Replacing residues in a minibinder for molybdenum cofactor biosynthesis protein B

The target was molybdenum cofactor biosynthesis protein B from Planctomycetota.

Target sequence: MPTAAVITVSDSRSKGGAPDTGGPLAEEELRALGFEVTRRQVVPDEISAIRGAVSACRDAVDVIVTTGGTGVAPRDVTPEAVTPLCDRLLPGFGEIMRTGSFSKTPLSIISRGGAGVIGRTLVVMLPGSPKGVKDCLQLVGPAMKHVVKALAGQPMNCQGQPMI

Starting binder: GQKQLDELRFKSEAEYAYKFEKAWKKGLKRRKKDPSLKVKDEVYDKLEELYDEYEAKLAKDLDKLEKKLRKEAGLN

Every structure described here, and every gain, loss or tie, was estimated by computation and not measured.

1. Y18V+Y51A scored far below the starting design. Binder Y18, on the first helix, had rested against target A18 and P19, while Y51, on the second, had covered the target's G128, S129 and P130. The candidate could not be placed reliably on the target. Losing aromatic surface probably hurt, though neither replacement could be blamed individually.

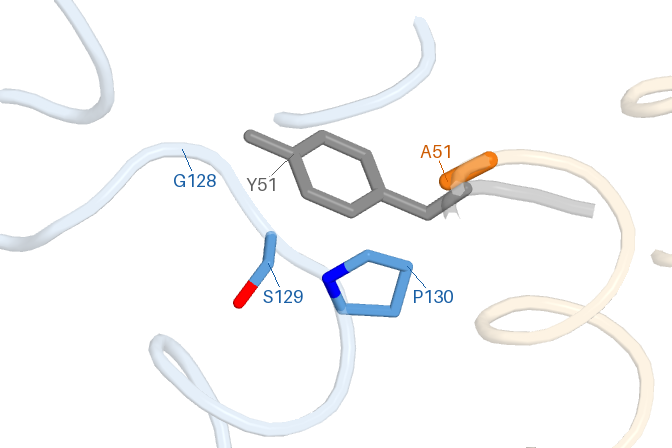
Y51A beside target G128, S129 and P130, with the old side chain in gray, the new one in orange and target residues in blue. Only one of the repeated predictions is pictured each time, with dashes for its possible hydrogen bonds; the description keeps to bonds found in a majority of the models.

2. F10D outperformed the starting design in silico. The phenylalanine, on the first helix, had lain against target D11, S12, K15 and G16. Aspartate gave up that packing and sat near the like-charged D11, so the contacts did not explain the gain, although this polar loop may be poor company for a hydrophobic ring. The candidate became the working design.

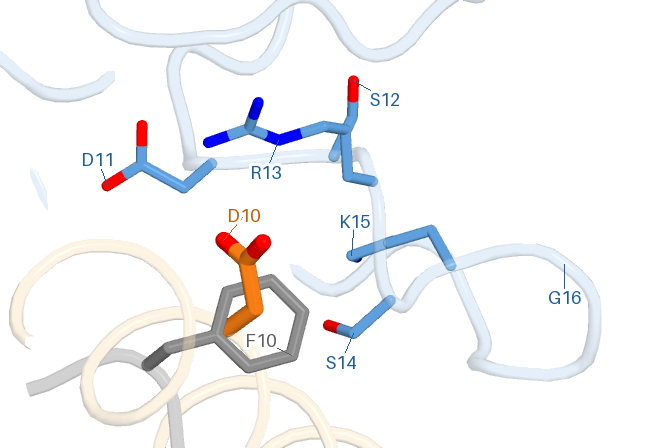
F10D and the target stretch from D11 to G16.

3. Y44W came out behind the working design in the prediction. On the second helix, Y44 had leaned on target L25 and K134 and hydrogen-bonded to E28 and E29. Tryptophan touched L25, E29, P130 and K134 but lost the hydrogen bonds, suggesting that extra ring surface could not replace the hydroxyl. Binder D6 also lost a salt bridge to target R75.

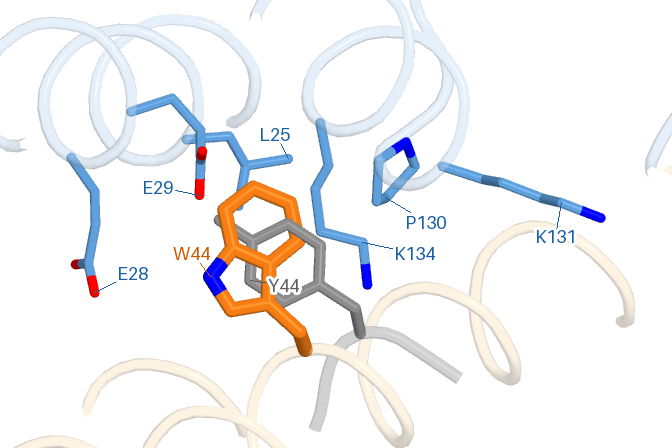
Y44W among target L25, E28, E29, P130, K131 and K134.

4. Y18N scored about level with the working design and was not kept. Where tyrosine had lain over target A18 and P19, asparagine only grazed P19. This ring therefore seemed dispensable, which cast suspicion on Y51A in the first candidate, although valine need not behave like asparagine.

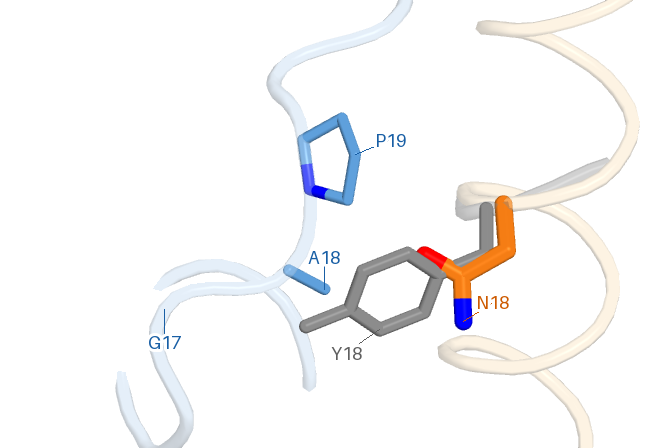
Y18N near target G17, A18 and P19.

5. K40L+E48N was predicted to bind much more weakly. Both positions lie on the second helix. Leucine abandoned K40's salt bridge to target E29, while asparagine preserved E48's packing and backbone hydrogen bond with target K131 but dropped its charge. The salt bridge from binder D45 to K131 vanished too. Weakened charge pairing was a plausible cause, with each replacement's share unknown.

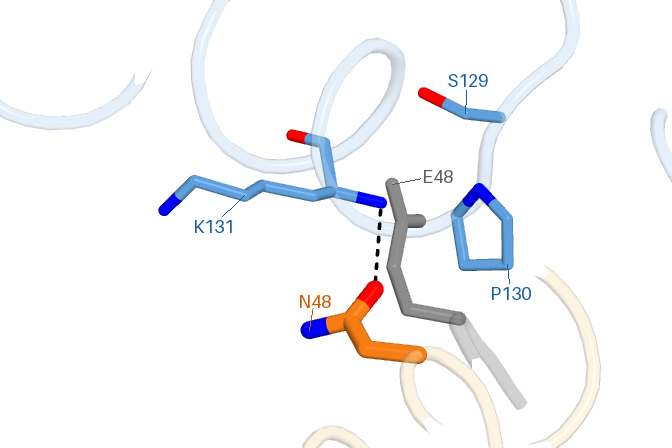
E48N beside target S129, P130 and K131.

6. With D45R, the candidate was inferior by the score. Aspartate on the second helix had formed a salt bridge with target K131, whereas arginine found no lasting partner. Reversing the charge beside a lysine presumably removed a useful attraction. Binder Y44 also lost its hydrogen bond to target E28.

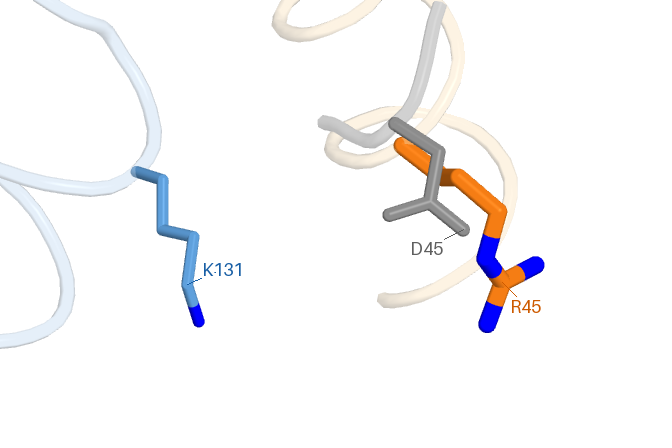
D45R and target K131.

7. Q2F left the prediction essentially unchanged and was set aside. Neither side chain, at the start of the first helix, engaged the target consistently, so the added ring had nothing to bury itself against. The bridge from binder D6 to target R75 disappeared without evident cost, suggesting that it mattered little.

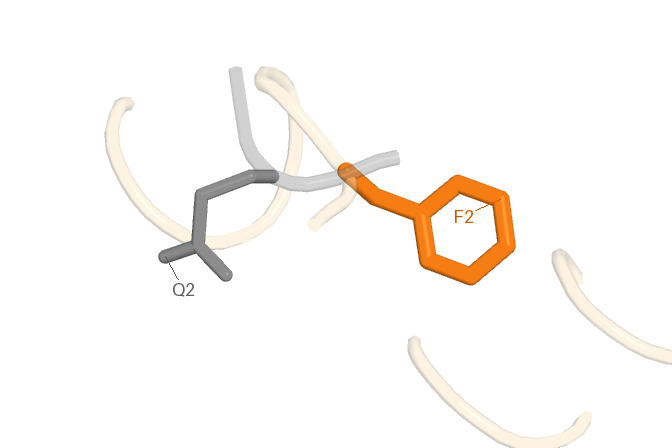
Q2F, with the old binder laid onto the new pose and no target residue close enough to draw.

8. Y51H underperformed in silico. Histidine still met target S129 and P130 but no longer reached G128. Glycine leaves its backbone exposed for a broad ring to lie on, and the smaller, more polar imidazole probably covered this loop less well than tyrosine had.

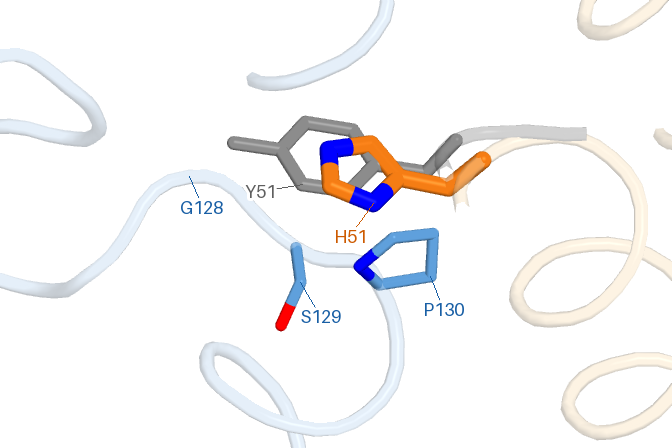
Y51H against target G128, S129 and P130.

9. R9H+E48N scored below the working design. On the first helix, histidine kept R9's contact with target R75 while easing the meeting of like charges, and binder D10 gained a salt bridge to R75. N48 held on to target K131, but the D45 bridge to that lysine was lost, as in the earlier candidate containing E48N. That recurrence pointed toward position 48 without isolating it.

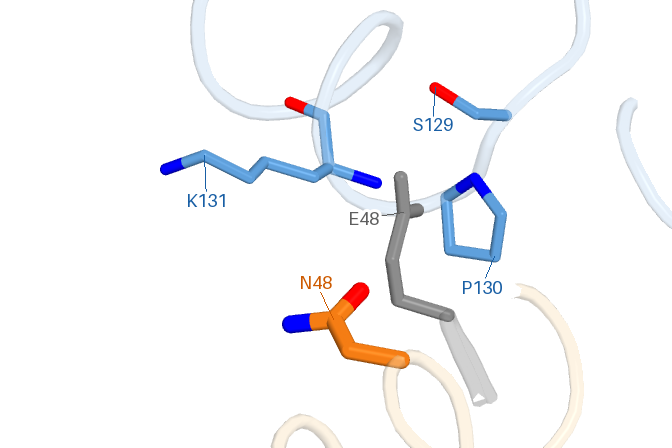
E48N with target S129, P130 and K131.

10. Y51I fell far behind in the prediction. Tyrosine had spanned target G128 through P130, and with isoleucine no dependable binding pose emerged. Hydrophobicity alone seemed insufficient, since a short, branched side chain cannot offer the flat face of a ring.

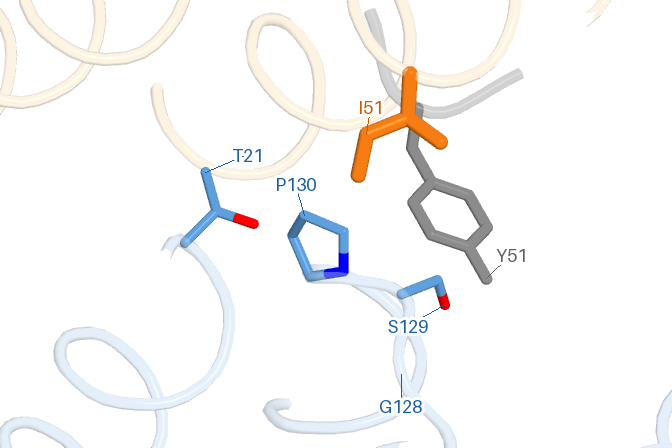
Y51I near target T21, G128, S129 and P130.

11. R9W+Y44K was greatly inferior by the score. The complex was too uncertain for new contacts to be read. Tryptophan brought bulk to the position facing target R75, and lysine removed the ring that had rested on L25 while putting a positive charge near K134. Either replacement could have contributed.

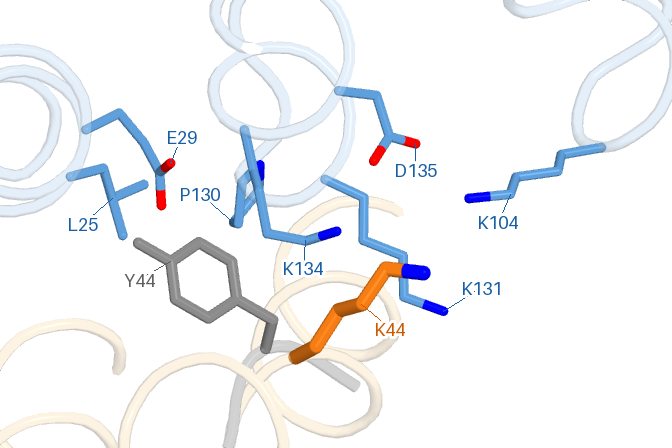
Y44K laid onto the earlier design's pose, near target L25, E29, P130, K131 and K134.

12. For A17M+F20V, predicted binding was far weaker. On the first helix, A17 had sat against target P19 and F20 against T21 and L25. No trustworthy pose was found for the candidate. Methionine may have crowded a close approach, or valine may have left a hydrophobic patch uncovered, and the pair could not distinguish these possibilities.

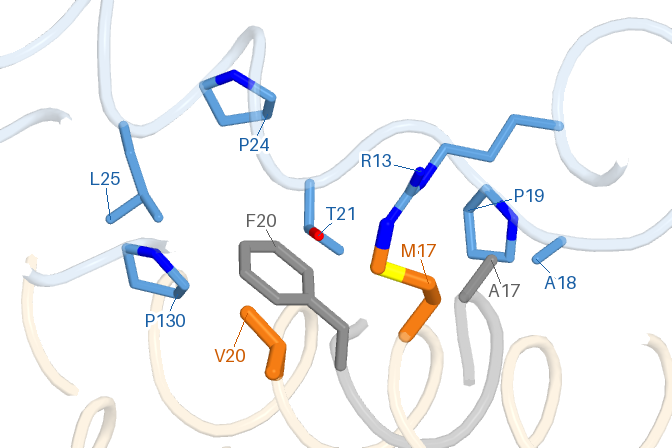
A17M+F20V with target residues including P19, T21, P24 and L25.

13. A17G+R31F roughly tied with the working design and was not adopted. Glycine only brushed target P19 and T21, and phenylalanine, further along the first helix, gave up R31's salt bridge to target E28. Meanwhile binder K40 and L47 picked up contacts with target K134 and L25, respectively. Neither original side chain looked essential, though these gains might have masked a cost.

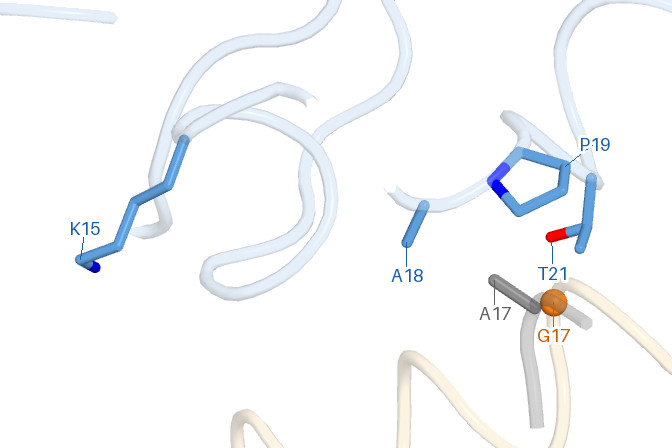
A17G near target K15, A18, P19 and T21.

14. D52E+E55K came out ahead in the prediction. Neither position on the second helix had a persistent target contact before or after, and binder Y44 even lost its hydrogen bond to target E29, so the interface offered no explanation. Glutamate favors helices more than aspartate does and might pair with a lysine one turn away, but that remained conjecture. Both replacements joined F10D in the working design.

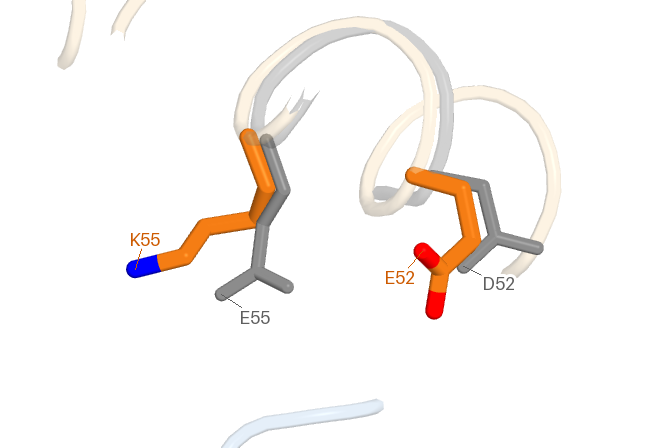
D52E+E55K, with no target residue near enough to be drawn.

15. L37Q scored above the working design. This second-helix position stayed clear of the target with either side chain, and binder E13 lost a hydrogen bond to the backbone of target S12. The contacts did not account for the improvement, though glutamine may suit the position if it faces solvent. L37Q was carried forward.

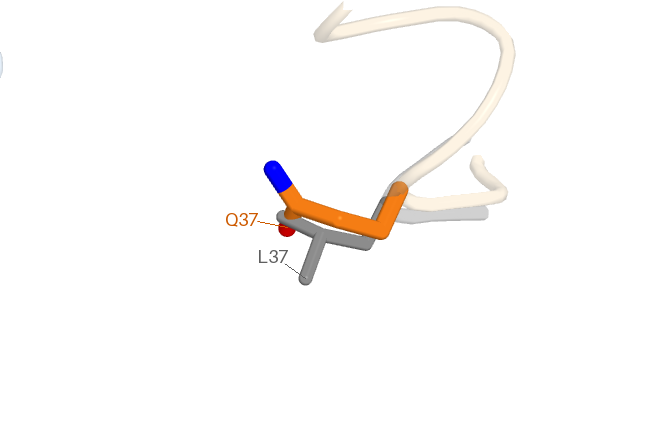
L37Q, with no target residue within drawing distance.

16. Y16F+K40E was predicted to bind more weakly. Phenylalanine retained the first-helix contact that Y16 had made with target T21. E40 exchanged the salt bridge to target E29 for one to K134, but sat near the like-charged E28 and E29, and binder Y44 lost its hydrogen bond to E28. Charge reversal looked the likelier cause, although it was not tested alone.

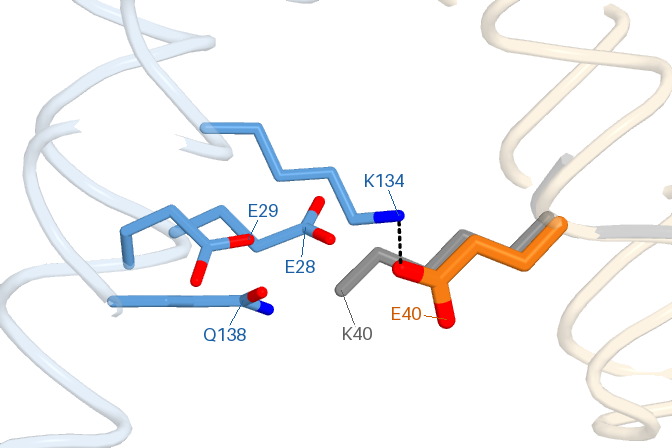
K40E among target E28, E29, K134 and Q138.

17. R9Y+E48I underperformed by a wide margin in silico. Tyrosine stayed in contact with target R75. Isoleucine still touched target K131 but could not make E48's hydrogen bonds to S129 and the K131 backbone, and binder Y44 drew away from P130 and K131. Leaving those polar groups without a partner probably hurt, though R9Y may have shared responsibility.

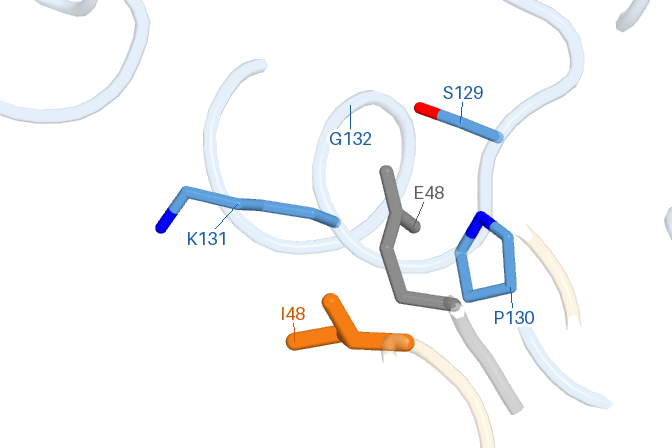
I48 replacing E48 beside target S129, P130, K131 and G132.

18. D45Y scored far below the working design. The salt bridge to target K131 was gone, and tyrosine established no stable contact in its place. Binder E48 lost its hydrogen bond to target S129, and Y44 lost touch with P130 and K131. Together with D45R, this suggested that the acid helped seat the second helix.

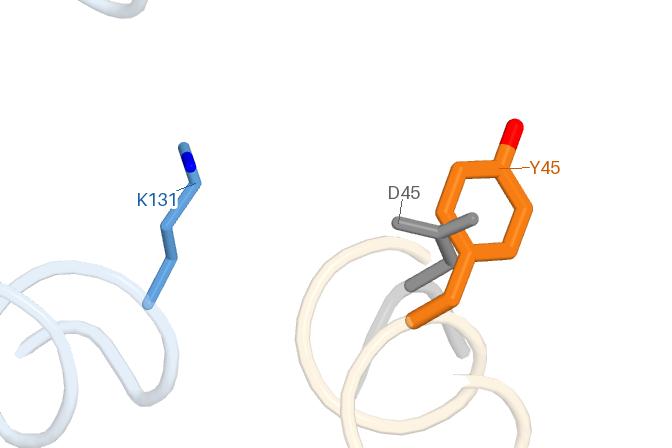
D45Y and target K131.

19. Y51K ended far behind in the prediction. With a flexible, charged chain replacing the ring over target G128, S129 and P130, the binder had no well-defined placement. Histidine, the only aromatic substitute tried here, was also the only one to retain a credible pose, consistent with a need for a flat ring.

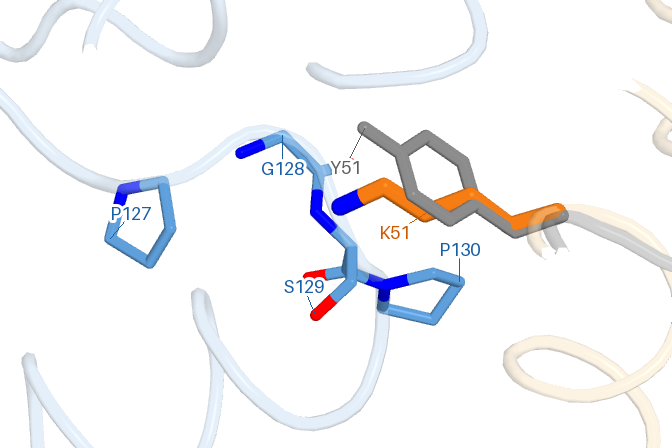
Y51K laid onto the earlier design's pose, beside target P127, G128, S129 and P130.

The best design overall was candidate 15, carrying F10D+L37Q+D52E+E55K. It scored far above the start and had a confidently predicted interface, in which D10 now hydrogen-bonded to target S14.

Final binder: GQKQLDELRDKSEAEYAYKFEKAWKKGLKRRKKDPSQKVKDEVYDKLEELYEEYKAKLAKDLDKLEKKLRKEAGLN

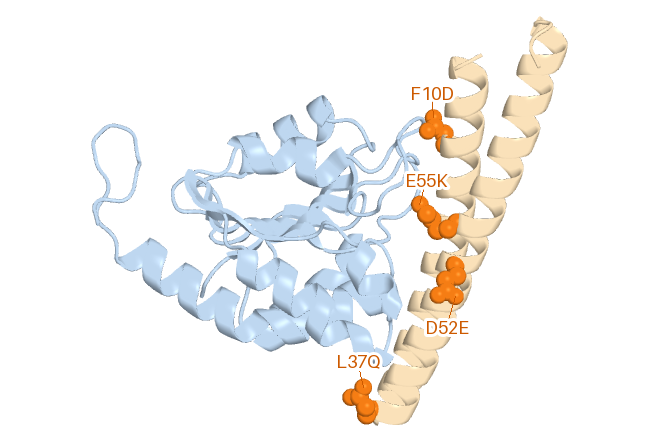
The final complex, with the target in pale blue, the binder in pale orange and side chains that differ from the start as orange spheres.

For this target, the predictions favored a second helix built around tyrosine at binder position 51, over target G128 to P130, and aspartate at 45, paired with target K131. Tyrosine was also preferred at 44, where it combined packing around target L25 and P130 with a hydrogen bond to E28. Paired replacements gave less certain support for glutamate at 48, facing target S129 and K131, and lysine at 40, facing E29.

On the first helix, the predictions favored aspartate over phenylalanine at 10 and, tentatively, a small residue at 17 near target P19 with phenylalanine at 20 against T21 and L25. Binder E13, W24 and L47 also contacted the target but were never varied, and R9 was never changed alone. Y18 and R31 appeared more tolerant. Away from the interface, Q37 and the E52 and K55 pair were favored for reasons the contacts did not reveal.

The predictions argued against non-aromatic residues at 51, against giving up the acid at 45 or the tyrosine at 44, and more cautiously against removing or reversing the charges at 40 and 48.